The starting design is a 117-residue nanobody that sits against the strands and adjoining loops of its target, acyl-coenzyme A thioesterase THEM4. All structures and outcomes here are computed, not measured.

Target sequence: MSGPTPVLSDDRRCFACGPENPHGLRLSFDYGDGVANSTFVAGSGFGGWTTIVHGGIIVTLLDEAMAHAAIASGTRAVTARLEVRFRKAAPVGVPLHIEGRLEGRRGRLLTLTATVSAVDGTLYAQGRGRFVADDGSSG

Starting design: QLQLVESGGGLVQAGGSLRLSCTASGSQTRMGWFRQGPGKEREFVASIYVSNGFPYYVDSVKGRFTISRDNAKNTLYLQMNSLKSEDTAVYYCAAYDYYEEDYGKHWGKGTRVTVSS

Residues belong to the binder unless marked as the target's. R30, F34, F44 and Y96 gather around the target's A118–G121 loop. Y49, S51, N52, F54 and Y56 lie around target N37, H97 and E99, while Y98, Y99 and Y103 cover target T113, T115 and L123. Each trial mutates the parent sequence, the best design so far, and its mutations carry forward only if it improves on that design.

## Trial 1

Is predicted binding preserved in the G53R, Y98L, Y99F variant? No, it is greatly reduced. G53 has no steady contact, but Y98 rests on target T115 and L123 and hydrogen-bonds to the target's G121 backbone, while Y99 covers target T113 and T115. The variant cannot be placed reliably, so contacts do not reveal the cause.

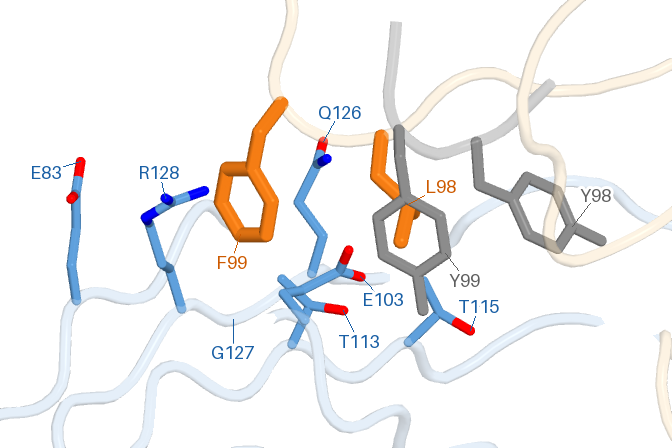
Y98L and Y99F near target T113, T115 and Q126, with old side chains gray, new ones orange and target residues blue. The close-ups each come from a single predicted structure, whose polar contacts are dashed; only those that persist from model to model count as bonds in the text.

## Trial 2

Would the nanobody bind better or worse after R30L, S47F and Y99L? Much worse, the prediction says. Leucine cannot reproduce R30's hydrogen bonds to target H97, S117, A118 and V119. Phenylalanine adds bulk where S47 grazes target V119, and position 99 loses its ring. Any of these could contribute, but the pose is uncertain.

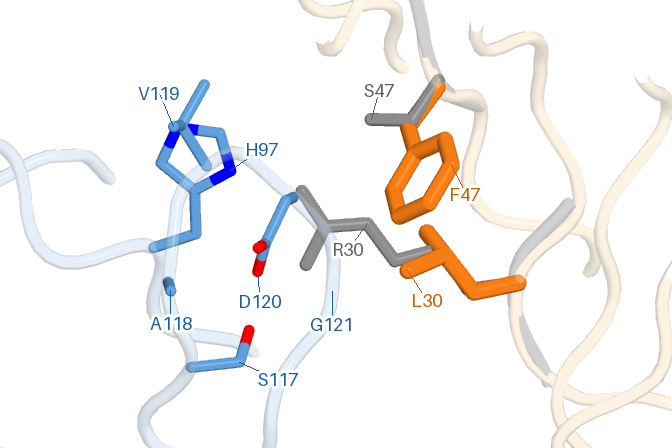
R30L and S47F overlaid on the parent's pose, near target H97, S117 and V119.

## Trial 3

Is the Y49H, Y98L, Y99F variant an improvement over the parent sequence? No, it is a large predicted step backward. Y49 lies against target E99 and hydrogen-bonds to target S117. The shorter histidine may not reach that serine, though no dependable pose confirms this.

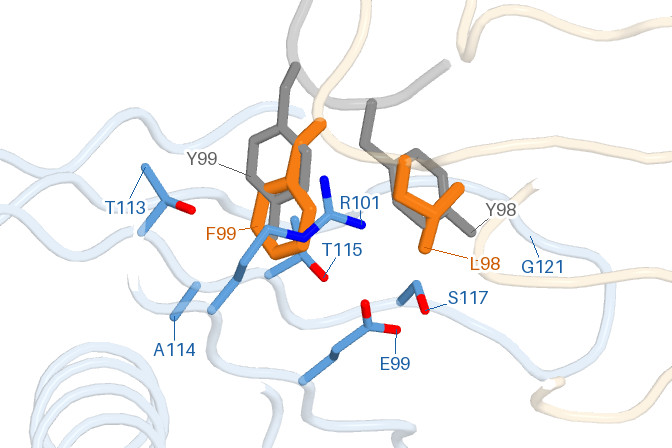
Y99F and Y98L near target E99, T113 and T115.

## Trial 4

With F54Y, Y56W and Y98A, is modelled binding tightened or loosened? Greatly loosened, and the placement becomes unclear. F54 touches target D30 and N37, and Y56 hydrogen-bonds to the target's S38 backbone. Tryptophan lacks tyrosine's hydroxyl, while alanine removes the ring covering target T115 and L123, so both patches may suffer.

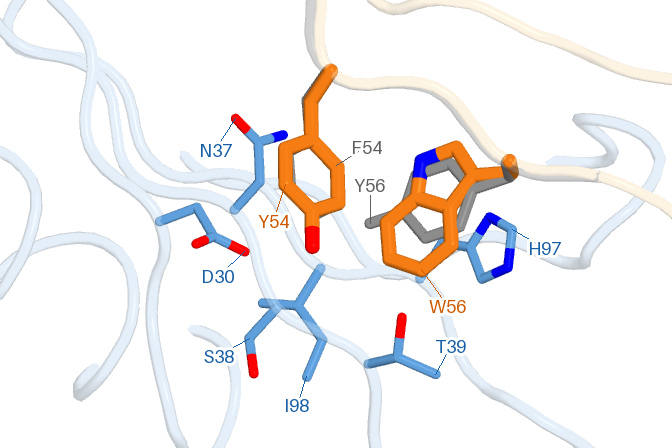
Y56W and F54Y overlaid on the parent's pose, near target D30, N37 and H97.

## Trial 5

What do Y49R, N52L and Y103L mean for target engagement? Weaker engagement is predicted. Leucine cannot keep N52's side-chain hydrogen bond to target N37, and the rings against target E99 and L123 are replaced. Without a trustworthy pose, these remain possible causes.

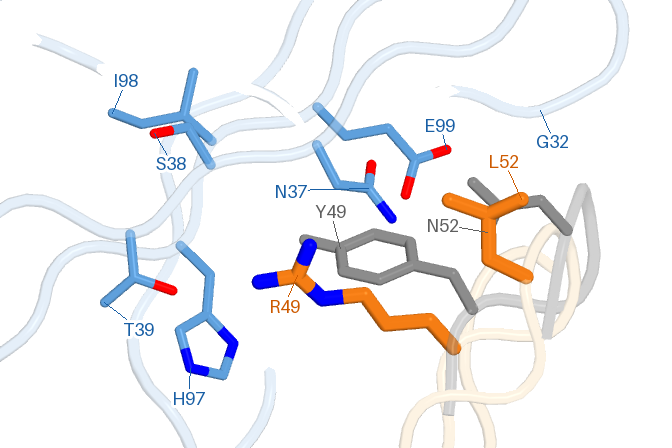
Y49R and N52L near target N37, H97 and E99.

## Trial 6

Does binding survive R30K, S51F and Y103N? It is predicted to fall sharply, with no settled pose. Lysine keeps R30's charge but offers fewer hydrogen-bonding options. Phenylalanine removes the S51 hydroxyl that bonds to target E99, and asparagine offers target L123 less nonpolar surface. Each is a plausible cost.

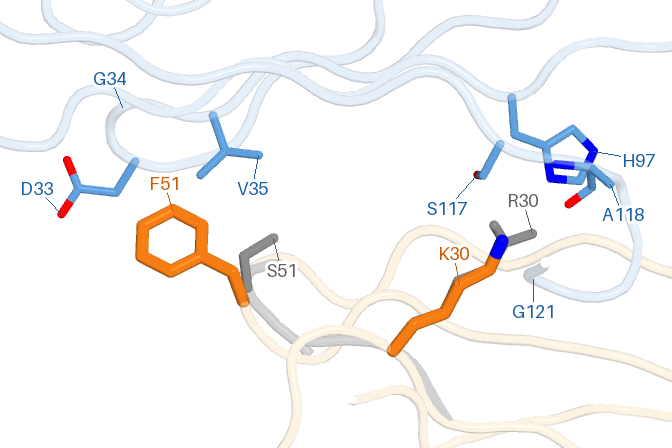
R30K and S51F overlaid on the parent's pose, near target V35, H97 and S117.

## Trial 7

Would binding be better or worse after N52L, Y56L and Y103W? Far worse, as modelled. The leucines remove polar groups that bond to target N37 and S38, and tryptophan enlarges the ring beside target L123. Lost hydrogen bonds may matter, but the new contacts are unresolved.

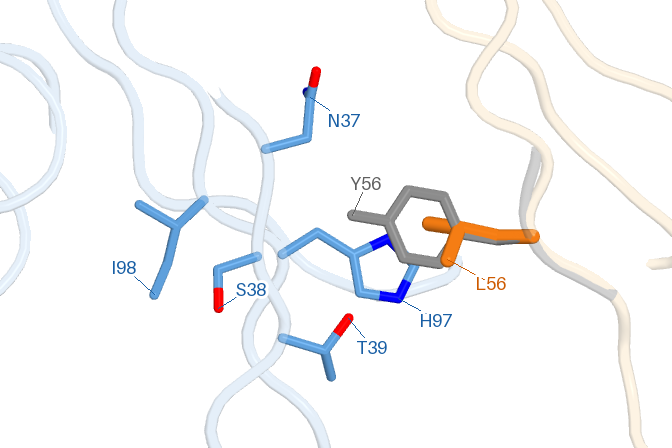
Y56L overlaid on the parent's pose, near target S38 and H97.

## Trial 8

Does the Y96F, Y99F, Y103G variant improve on the parent sequence? Yes, predicted binding improves, and all three mutations carry forward. F96 loses a hydrogen bond to the target's D120 backbone but stays against target G121. F99 keeps target T113 and T115 and adds target Q126 and R128. G103 gives up target L123, and F54 leaves target N37. Broader packing at 99 may outweigh those losses, although no mutation is tested alone.

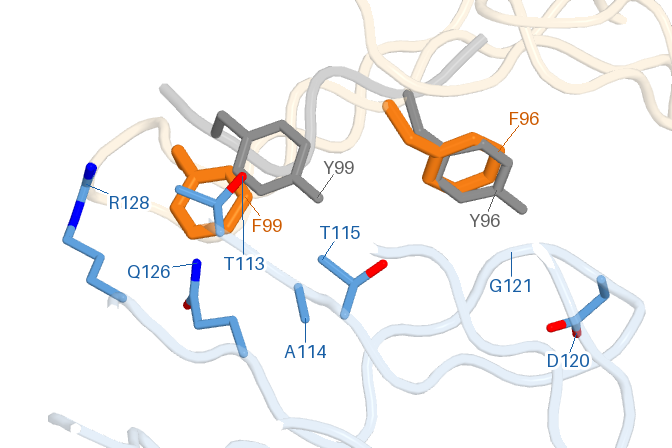
Y99F and Y96F near target T113, T115, G121 and Q126.

## Trial 9

Do R30Y, S51D and Y56H tighten or loosen binding? They loosen it greatly in the prediction. S51 hydrogen-bonds to target E99, so aspartate could bring like charges together. R30's polar network and Y56's packing against target H97 may also suffer, but no reliable pose emerges.

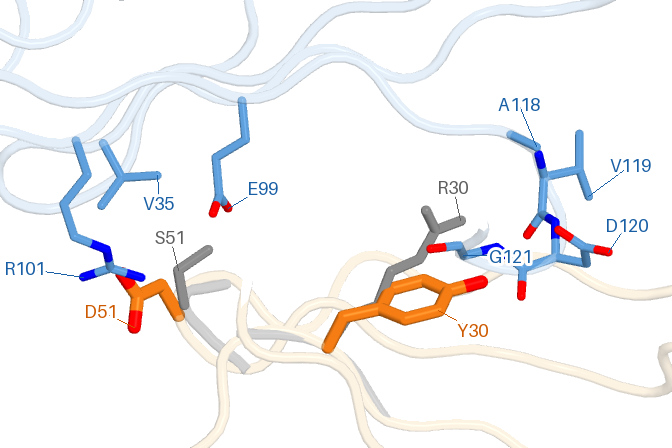
R30Y and S51D overlaid on the parent's pose, near target E99, V119 and D120.

## Trial 10

How should S51E, Y56E and Y98F affect engagement? Much weaker engagement is expected. An acid again replaces the serine beside target E99, another replaces the ring on target H97, and position 98 loses its hydroxyl. Repulsion is plausible, though the placement is too uncertain to show it.

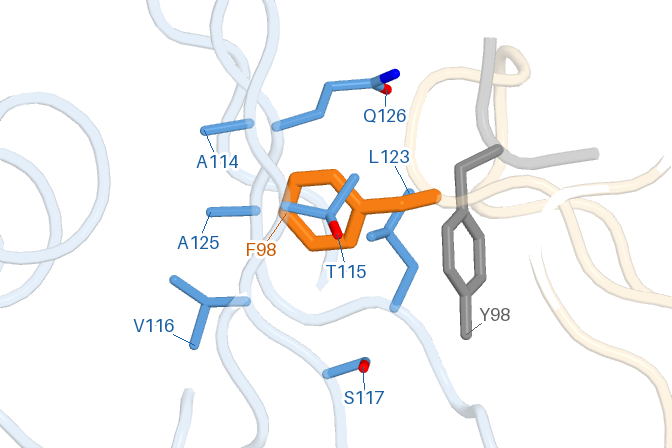
Y98F overlaid on the parent's pose, near target T115, L123 and Q126.

## Trial 11

Is predicted binding preserved with R30F, Y98L and E101P? Preserved and greatly improved, making this the parent sequence. F30 trades arginine's hydrogen bonds for packing against target D120 and G121. L98 releases target T115 and G121 but keeps target L123 and its own backbone bond to target Q126. Where E101 only grazes target R87, P101 bonds to it through the backbone, perhaps because proline stiffens the loop.

Elsewhere, Y49 leaves target E99 and gains a bond to the target's A118 backbone. S51's packing shifts from target V35 to N37, and Y56's from target H97 to P95. The gain may reflect this collective resettling, since Y98L also appears in the unfavorable trials 1 and 3.

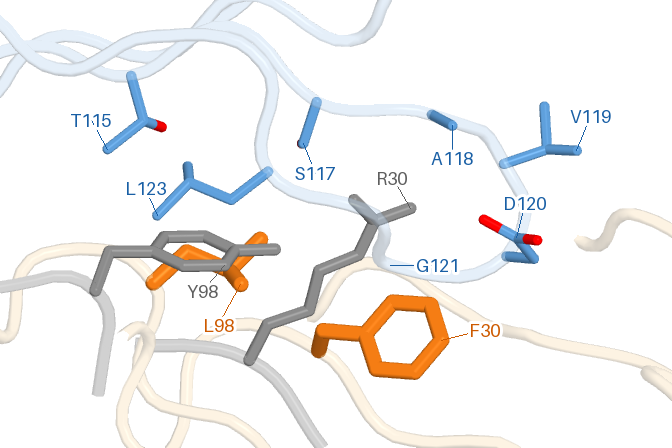
Y98L and R30F near target D120, G121 and L123.

## Trial 12

Would the nanobody bind better or worse after F30I, Y49F and F99H? Far worse, by prediction. I30 touches target V119 instead of target D120 and G121. F49 stays on target H97 but loses the bonds to target S117 and A118. H99 keeps its packing and adds hydrogen bonds to target E99 and T113, so new polar contacts do not guarantee a gain.

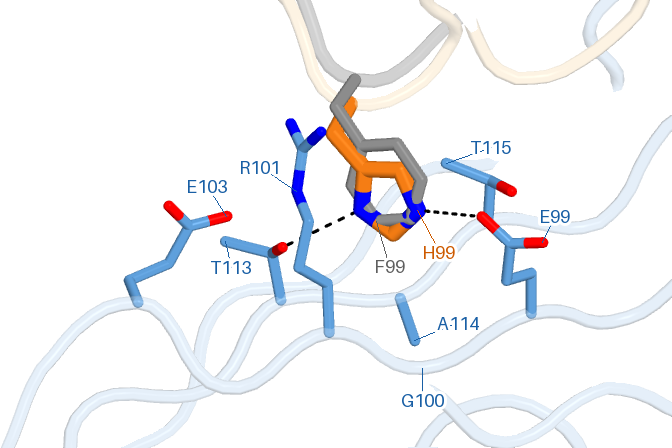
F99H near target E99, R101 and T113.

## Trial 13

Is the F30M, Y49H, N52G variant an improvement? No, computed binding takes a large step backward. M30 moves onto target H97 and V119, H49 bonds to target H97 instead of target S117 and A118, and G52 loses target N37. A poorer hold on the target's loop may be part of the cost.

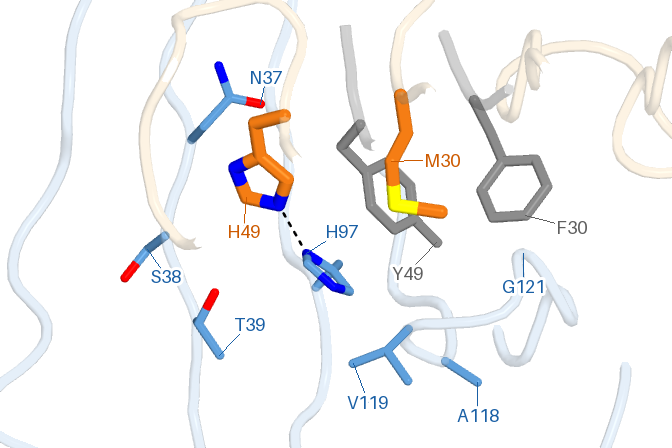
Y49H and F30M near target N37, H97 and V119.

## Trial 14

With Y49F, F96R and F99L, is binding tightened or loosened? Loosened, going by the prediction. F49 again lacks the hydroxyl's bonds. R96 swaps packing on target G121 for a bond to its backbone, and L99 reaches only target R101 and T115. Leucine seems to cover these strands less fully than a flat ring.

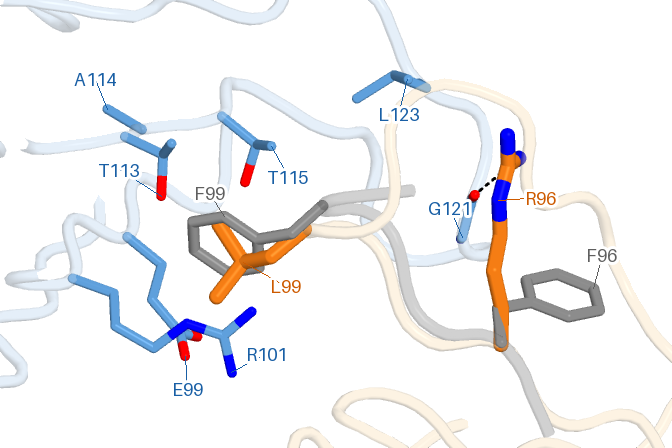
F99L and F96R near target R101, T115 and G121.

## Trial 15

What follows for engagement from L98T, F99M and P101H? It is predicted to weaken greatly. Threonine offers target L123 less nonpolar surface, methionine replaces the ring spanning the strands, and histidine frees the backbone beside target R87. The loop may lose its fit, but no firm pose tests that idea.

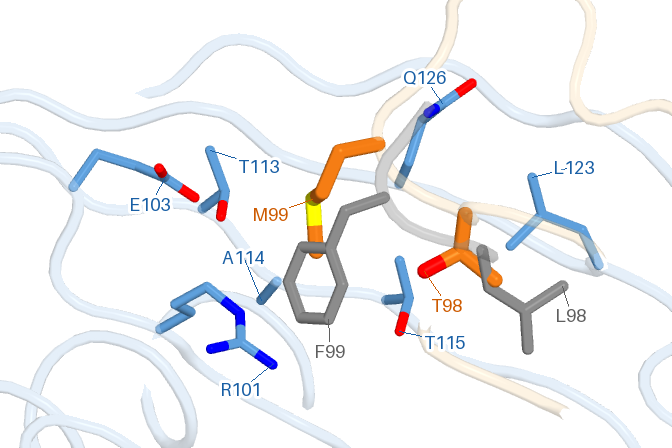
F99M and L98T near target T113, T115 and L123.

## Trial 16

Is binding preserved in the F30Y, S47F, N52V variant? No, modelled binding drops steeply. S47 now hydrogen-bonds to the target's V119 backbone and N52 to target N37, and neither replacement side chain can do so. Tyrosine also adds a hydroxyl near target D120. The uncertain pose leaves the cause open.

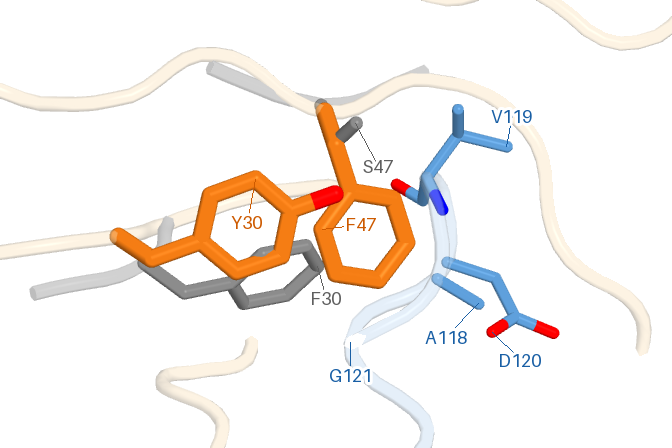
F30Y and S47F overlaid on the parent's pose, near target V119 and D120.

## Trial 17

Would binding be better or worse after F30R, Y49H and P101D? Much worse, as computed. R30 recovers its bonds to target S117, A118 and V119, and D101 keeps the backbone bond to target R87, which therefore does not require proline. H49 bonds to target H97 and E99, while S51 loses target N37 and E99. Restoring arginine apparently cannot offset this rearrangement.

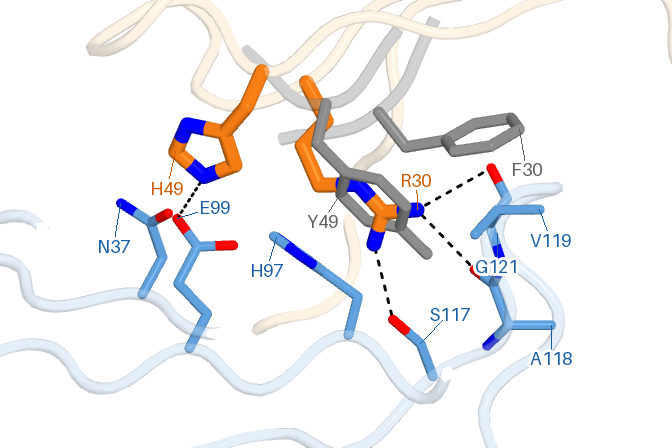
F30R and Y49H near target H97, E99 and S117.

## Trial 18

Does the Y49H, N52G, E100S variant improve on the parent sequence? No, it is a major predicted setback, without a credible pose. E100 bonds to target Q126 through its backbone, which serine could also do. Losing the Y49 and N52 side chains therefore seems the likelier cost.

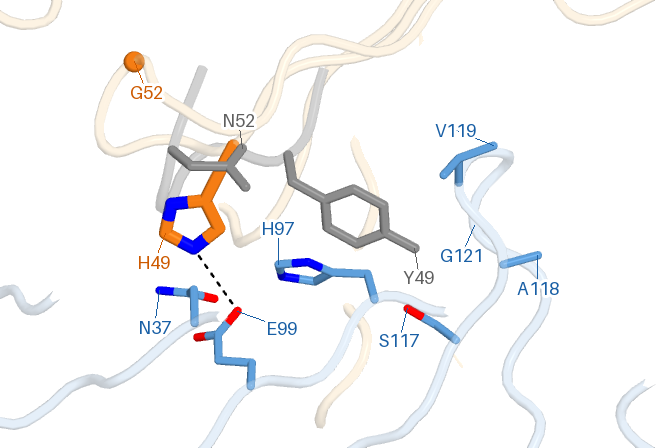
Y49H and N52G near target N37, H97 and S117.

## What the target favors

The best design comes from trial 11. It carries R30F, Y96F, Y98L, Y99F, E101P and Y103G, has a confidently modelled interface, and is predicted to bind far better than the start.

Final sequence: QLQLVESGGGLVQAGGSLRLSCTASGSQTFMGWFRQGPGKEREFVASIYVSNGFPYYVDSVKGRFTISRDNAKNTLYLQMNSLKSEDTAVYYCAAFDLFEPDGGKHWGKGTRVTVSS

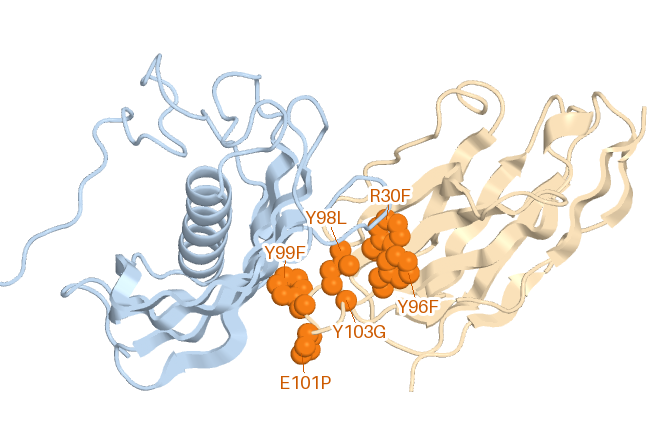
The final complex, with the target pale blue, the binder pale orange and side chains that differ from the start as orange spheres.

The predictions favor phenylalanines at 30, 34, 44 and 96 around the target's V119–G121 loop, another at 99 across the strands, and leucine at 98 against target L123. Backbone bonds from L98 and E100 to target Q126, and from P101 to target R87, complete that side. Because mutations come in groups, the support is for the combination, and F34 and F44 are never varied.

The other side favors neutral polar groups: Y49 for target S117 and A118, S47 for target V119, S51 for target E99 and N52 for target N37, with Y56's ring on target P95 and V119. Every variant that alters one of these five fares worse. The predictions thus argue against acids at 51, bulky rings at 47 or 51, and giving up the tyrosines at 49 and 56 or the amide at 52.